User: What chemical problem does a binder face at this site on PurS, the phosphoribosylformylglycinamidine synthase subunit from Actinomycetota?

Target sequence: MATMLFSVQVEVSLREGVADPQGATVERSLPHLGFDGVRGVRVGKSIRFEVEAADEGSARREVDDLCRRFLTNPVIEDSSITITTAEAIDAAAAAAAAGG

Starting minibinder, 83 residues: SEAEKVEAFLEEAEAELERFLEEIEEKGGAEDRKTKQLVAQLRSDFAVFAGIFREIGDDEVVKKVNAEFMEESRKLADQILAN

The two are predicted to dock like this:
């Protein structure tokens, strides 16, 4: 069966009102390092990977499930998912490899 | 020296953090995925901040910034473990 390889980027951010120890520490430190005009520091994560799937719809459903169950804590975090098609996996090349 | 004071404080702060992380594991369960993620994040955050604290190099400032880190960490832990 033909499959496609999708490039995925998940941007994870804290919901409004959620405590951010890393952001608070950076923000408090910066004036003492000579950066006086910085405020509102919020830290997030960028998670990047590839997924094999038959189509983009299947890829998105799997990535949504990954985000909800494993990549975020939905109590405190939101995610923004970007999916791009990398390339189709060549079924003929895979069949040749298995035959060899 | 101020650098020596900062290094001594970093040892104290790390010990305080590790005691807090143990409390988190006891309350949330050491094998719980959300608990493990929180513990790993806070430990990683502190490792980065040790470099920042050395760059600041002022014992009184470093103590204040670390106190705010610990306060914010307690709030985050409460938000995660309460739900």
């Amino acid at each position: 069966m033909a499959t496609m390889l999708f490039s995925v980027q998940v941007e994870v951010s804290l919901r409004e009102g959620v405590a951010d120890p890393q952001g608070a520490t950076v923000e408090r430190s910066l004036p003492h390092l000579g950066f006086d005009g910085v405020r509102g520091v919020r830290v997030g994560k960028s998670i990047r990977f590839e997924v094999e799937a038959a189509d983009e719809g299947s890829a998105r459903r799997e990535v949504d499930d990954l985000c909800r169950r494993f990549l975020t804590n939905p109590v405190i975090e939101d995610s923004s998912i970007t999916i791009t098609t990398a390339e189709a996996i060549d079924a003929a090349a895979a069949a040749a490899a298995a035959g060899g | 020296s101020e650098a020596e004071k900062v290094e001594a404080f970093l040892e104290e702060a790390e010990a305080e953090l590790e005691r807090f992380l143990e409390e988190i594991e006891e309350k949330g369960g050491a094998e719980d995925r959300k608990t493990k993620q929180l513990v790993a994040q806070l430990r990683s955050d502190f490792a980065v901040f040790a470099g920042i604290f050395r760059e600041i190099g002022d014992d009184e400032v470093v103590k204040k910034v670390n106190a705010e880190f610990m306060e914010e960490s307690r709030k985050l832990a409460d938000q995660i473990l309460a739900n």

Reply: It has to cover nonpolar side chains on helices and loops while accommodating the charged groups and exposed backbone among them. The target's P21, L33, V75 and I76 offer hydrophobic surface, whereas its Q22, R28 and N73 need polar partners or access to water. The binder meets this mixture with its second and third helices. All structures and binding effects described here are computed predictions, not laboratory measurements.

User: Compare each round with the baseline, meaning the best design so far. Does I80F weaken the interaction with the target?

Reply: No, the predicted interaction tightens. On binder helix 3, isoleucine touches the target's I76, while phenylalanine reaches both V75 and I76. The larger ring probably covers this hydrophobic loop more fully. Elsewhere, the backbone of binder K34 gains a hydrogen bond to target N73, and binder E72 loses its bond to the backbone of target D20. I80F enters the baseline.

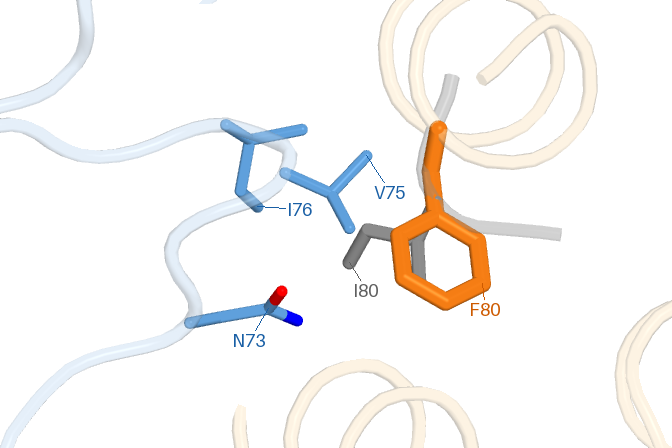
I80F beside target N73, V75 and I76, with the old side chain gray, the new one orange and target residues blue. In every panel, a dashed line is a polar contact in that particular model; the text follows the consensus of the predictions, so the two can differ.

User: Tell me whether E68D improves affinity.

Reply: No, predicted affinity is steady. Either acid at this helix 3 position lies against target R28 and forms a salt bridge with it, so the pairing seems to tolerate a shorter side chain. The baseline keeps E68.

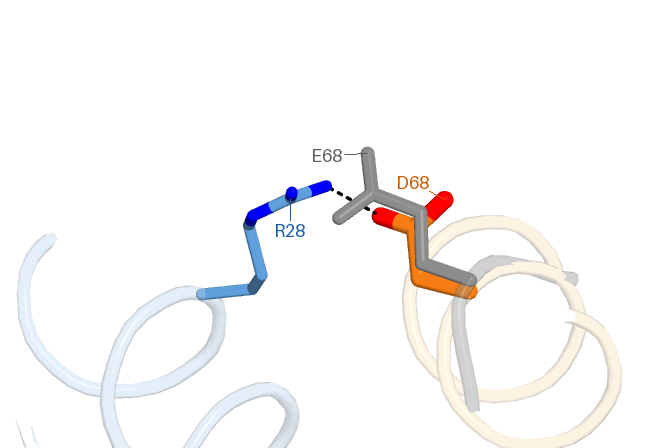
E68D beside target R28.

User: Does L38G tend to improve or spoil binding?

Reply: It spoils predicted binding badly. Leucine on binder helix 2 only grazes target N73 and I76, yet with glycine the binder cannot be placed reliably on the target. Such light contacts do not explain so large a loss. Glycine removes the side chain and favors helices poorly, so the damage may be to the binder's own fold. L38 stays.

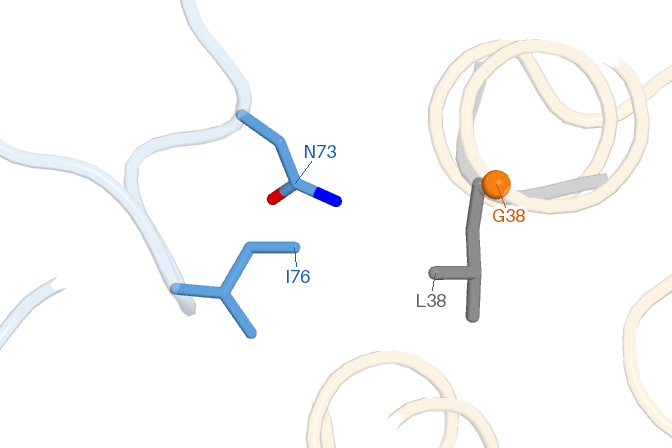
L38G with target N73 and I76.

User: Tell me plainly whether S44D helps or harms binding.

Reply: Neither, really, in the prediction. Serine at this helix 2 position has no consistent contact with the target, nor does aspartate, so the added charge probably has little to attract or repel. The baseline keeps S44.

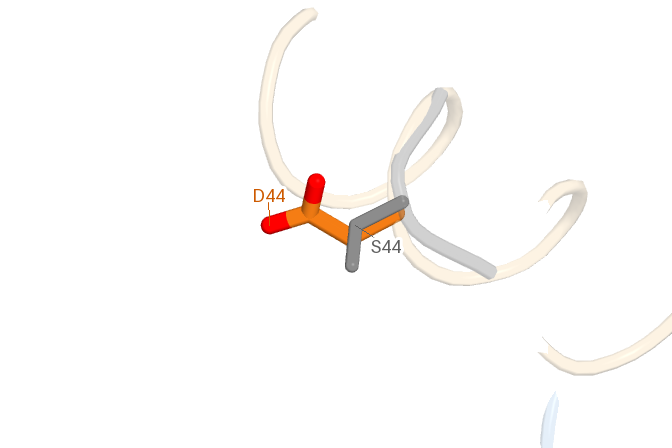
S44D, with no target residue close enough to be drawn.

User: Classify the effect of S73Y on affinity: enhancing, neutral or detrimental?

Reply: Strongly detrimental, as modelled. The serine on binder helix 3 just brushes target P21, and tyrosine leaves no trustworthy bound arrangement. A plausible reading is that there is too little room for a large ring, since a light contact need not mean empty space nearby. S73 stays.

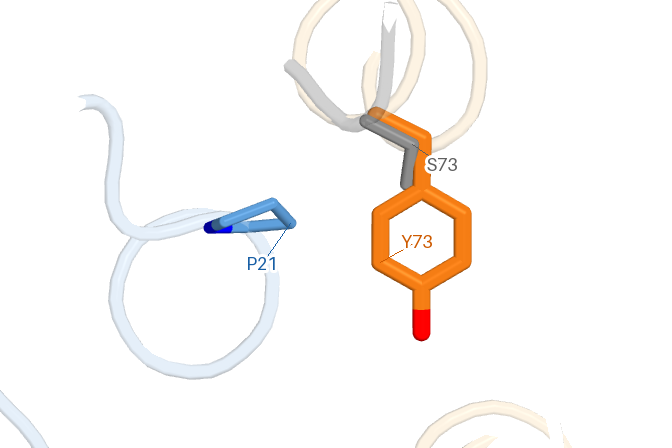
S73Y near target P21.

User: True or false: E72F would cost the binder some binding.

Reply: False; predicted binding is retained. Glutamate on helix 3 rests against target P21 and A24, and phenylalanine keeps those contacts while adding D20. The ring may simply stand in for the nonpolar stem of glutamate, which suggests that the charge matters little here. The baseline keeps E72.

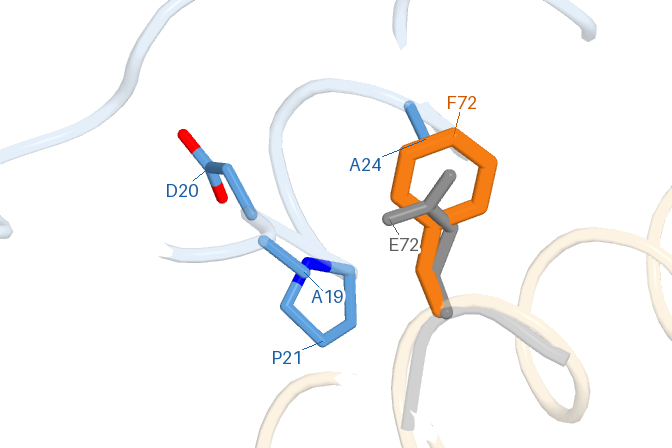
E72F with target A19, D20, P21 and A24.

User: Does K75L weaken the interaction?

Reply: No, the computed interaction is essentially unaffected. Lysine on helix 3 skims target A19, and leucine settles against it more fully. Alanine offers only a small surface to bury, which may be why the closer contact brings no clear benefit. K75 stays.

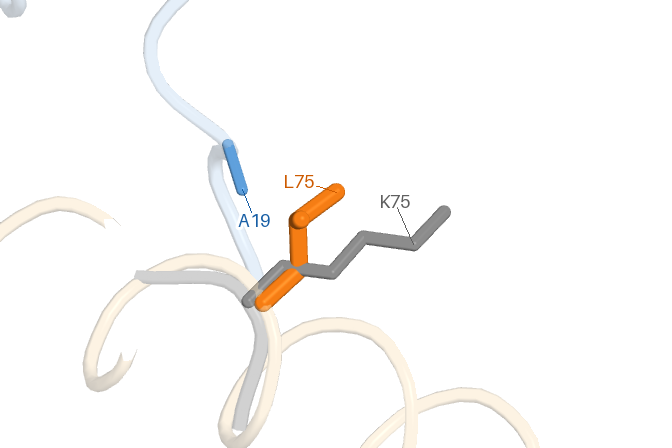
K75L beside target A19.

User: Does Q37F improve the binder's affinity?

Reply: No, predicted affinity drops. Glutamine on helix 2 hydrogen-bonds to the backbone of target F70, whereas phenylalanine has no polar side-chain group and lies against target N73 instead. In this baseline, a wholly nonpolar ring may be a poor neighbor for exposed backbone, though that does not establish a need for the bond itself. Q37 stays.

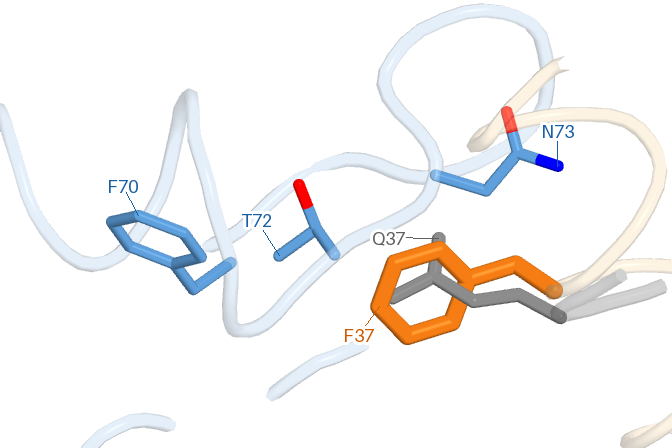
Q37F with target F70, T72 and N73.

User: Is F80V likely to improve or spoil binding?

Reply: It is predicted to spoil it. Valine on helix 3 keeps contact with target I76 but gives up V75. Binder K34 also loses its backbone hydrogen bond to target N73 and its contact with target P74. Both isoleucine and valine fall short of phenylalanine, which supports the idea that this position needs enough reach to span the hydrophobic patch. F80 stays.

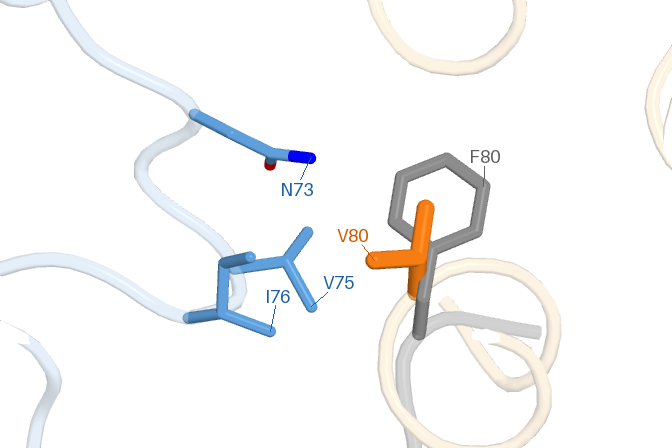
F80V with target N73, V75 and I76.

User: In plain terms, does K34P help or harm?

Reply: It helps predicted binding. Lysine on helix 2 hydrogen-bonds to the backbone of target R68 and touches target N73 and P74. Proline gives up the R68 bond and nestles against target P74 and V75, while the bond from its own backbone to N73 persists. Binder Q37 also gains a hydrogen bond to the backbone of target T72 and contact with N73.

Proline often disrupts a helix but can be comfortable near its start. Here its rigid ring may steady the binder against the target's loop. The baseline becomes K34P/I80F.

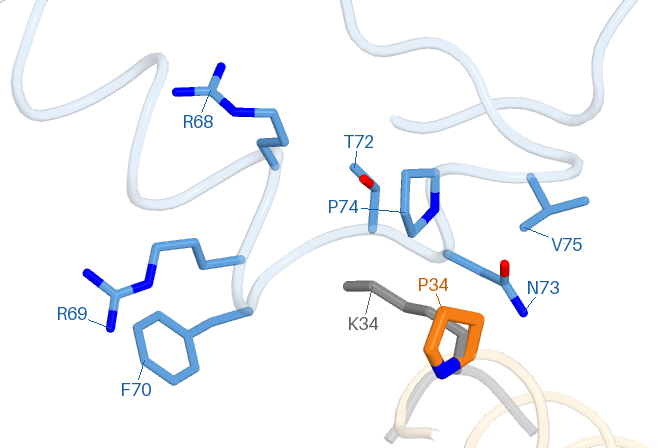
K34P with target R68, R69, F70, T72, N73, P74 and V75.

User: Is N83L enhancing, neutral or detrimental for affinity?

Reply: Neutral, by prediction. Both asparagine and leucine touch target V75 from the loop at the binder's end. Leucine is the closer chemical match to valine, but a terminal residue may be too mobile or exposed to profit. N83 stays.

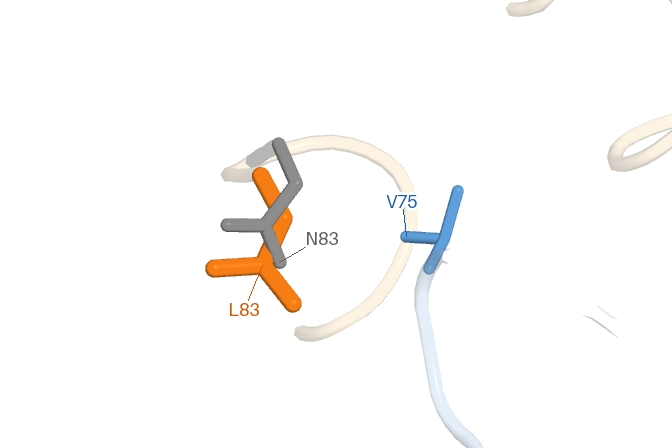
N83L beside target V75.

User: True or false: F49V would cost some binding.

Reply: False; it gains a great deal of predicted binding. Phenylalanine and valine on helix 2 both contact target Q22 and T25, so the differences lie among their neighbors. Binder D45 gains a hydrogen bond to target Q22, binder V48 now touches that same glutamine, and binder I56 gains contact with target S29. Binder E55, meanwhile, loses contact with target L33.

The likely inference is that the ring holds the surfaces apart and the smaller side chain lets the helix seat better. The baseline becomes K34P/F49V/I80F.

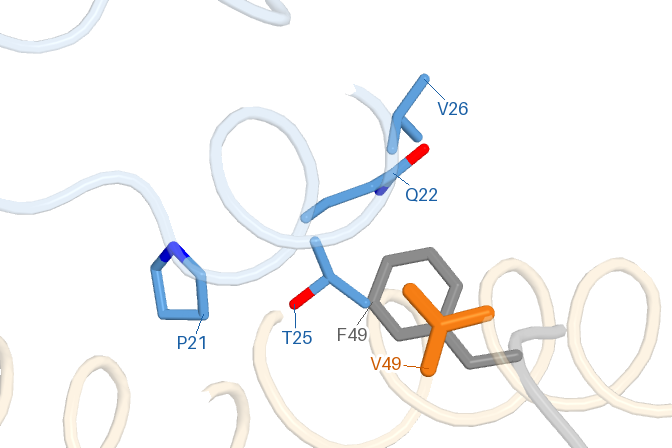
F49V with target P21, Q22, T25 and V26.

User: Does Q41L weaken the interaction with the target?

Reply: No, the modelled interaction is about the same. Glutamine on helix 2 hydrogen-bonds to target K45, while leucine loses that bond and makes only glancing contact with target I76. The bond may contribute little because water can also satisfy these polar groups. Q41 stays.

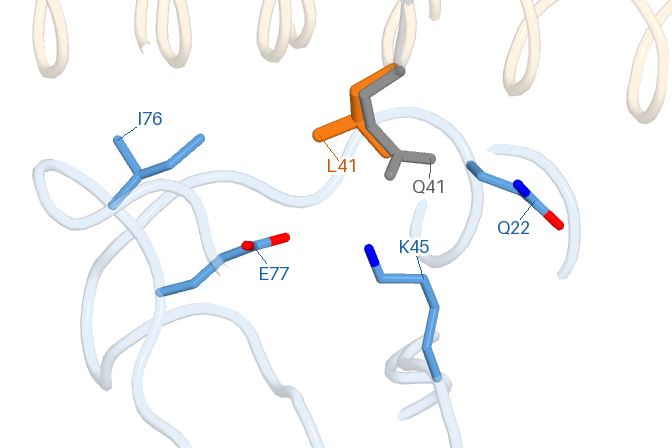
Q41L with target Q22, K45, I76 and E77.

User: Tell me whether F69H improves affinity.

Reply: No, computed affinity holds steady. Phenylalanine on helix 3 lies against target P21 and T25. Histidine preserves this packing and adds hydrogen bonds to T25 and the backbone of P21, while binder S73 also comes to rest against that proline. The cost of taking a polar ring out of water may cancel the benefit of the new bonds. The baseline keeps F69.

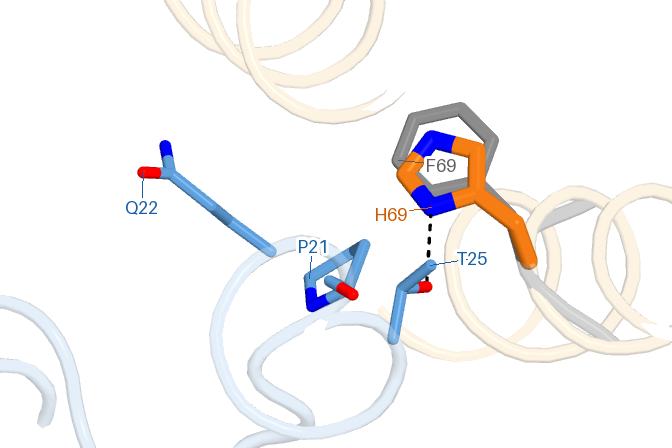
F69H with target P21, Q22 and T25.

User: Does the Q37S replacement tend to improve or spoil binding?

Reply: It seems to do neither in the prediction. In the current baseline, this helix 2 glutamine hydrogen-bonds to the backbone of target F70 and T72 and touches N73. Serine keeps only the N73 contact, so those bonds appear dispensable here. Q37 stays.

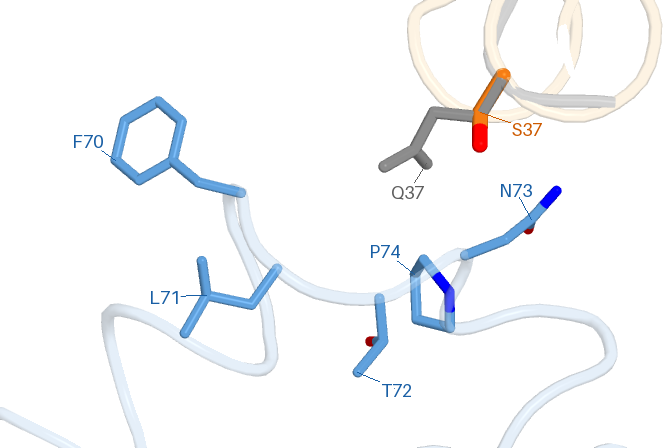
Q37S with target F70, L71, T72, N73 and P74.

User: Plainly, does Q37Y help or harm binding?

Reply: Neither, as modelled. Tyrosine retains glutamine's hydrogen bond to the backbone of target F70 and its contact with N73, and it leans on T72 instead of bonding to it. Glutamine, serine and tyrosine all carry a polar group that phenylalanine lacks, which may explain their tolerance. However, the phenylalanine round precedes K34P and F49V, so the changed surroundings could also matter. Q37 stays.

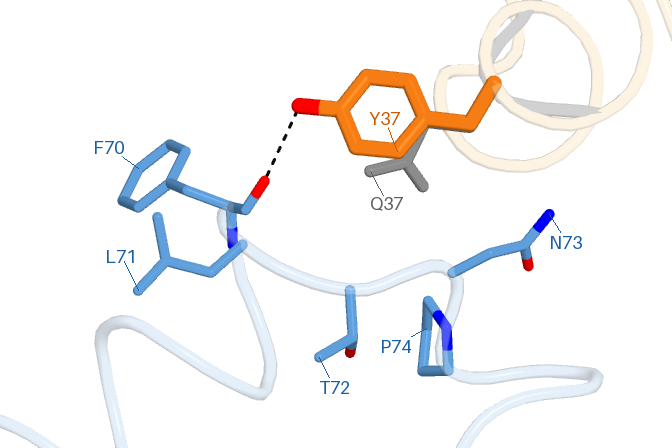
Q37Y with target F70, L71, T72, N73 and P74.

User: Which design ranks best overall?

Reply: K34P/F49V/I80F, which is predicted to bind far better than the start and has a confidently modelled interface.

Its sequence: SEAEKVEAFLEEAEAELERFLEEIEEKGGAEDRPTKQLVAQLRSDFAVVAGIFREIGDDEVVKKVNAEFMEESRKLADQFLAN

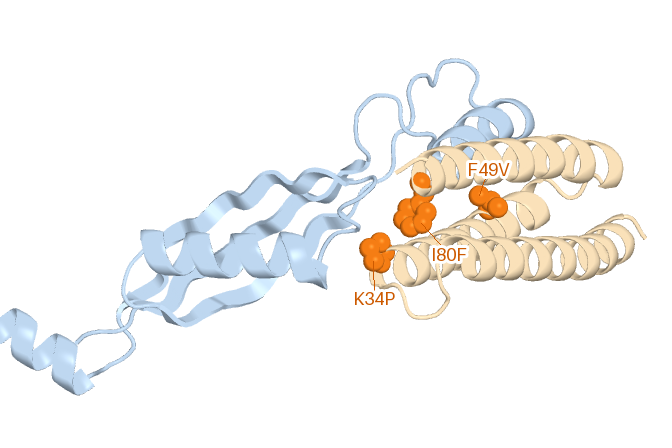
The whole final complex, with the target pale blue, the binder pale orange and the side chains that differ from the start as orange spheres.

User: What does this target want from a binder?

Reply: The predictions favor nonpolar side chains sized to their surroundings. That means an aromatic ring at binder position 80 across target V75 and I76, proline at 34 against target P74 and V75, and a compact valine at 49 beside target Q22 and T25.

Around these, binder L42, F69 and L76 cover target P21, and binder I56 meets target S29, H32 and L33. Binder R33 and Q79 hydrogen-bond to target backbone, and binder D45 to target Q22. Of these supporting positions only 69 is varied, and it accepts histidine. Either acid serves at binder 68 opposite target R28, and a side chain with a polar group appears safest at 37.

The predictions argue against glycine at binder 38, tyrosine at 73, smaller branched side chains at 80, and phenylalanine at 49 or, at least in the earlier baseline, at 37. Extra hydrophobicity at 41, 72, 75 or 83 brings no clear predicted gain, so the fit of the whole helix appears to matter more than simply adding contacts.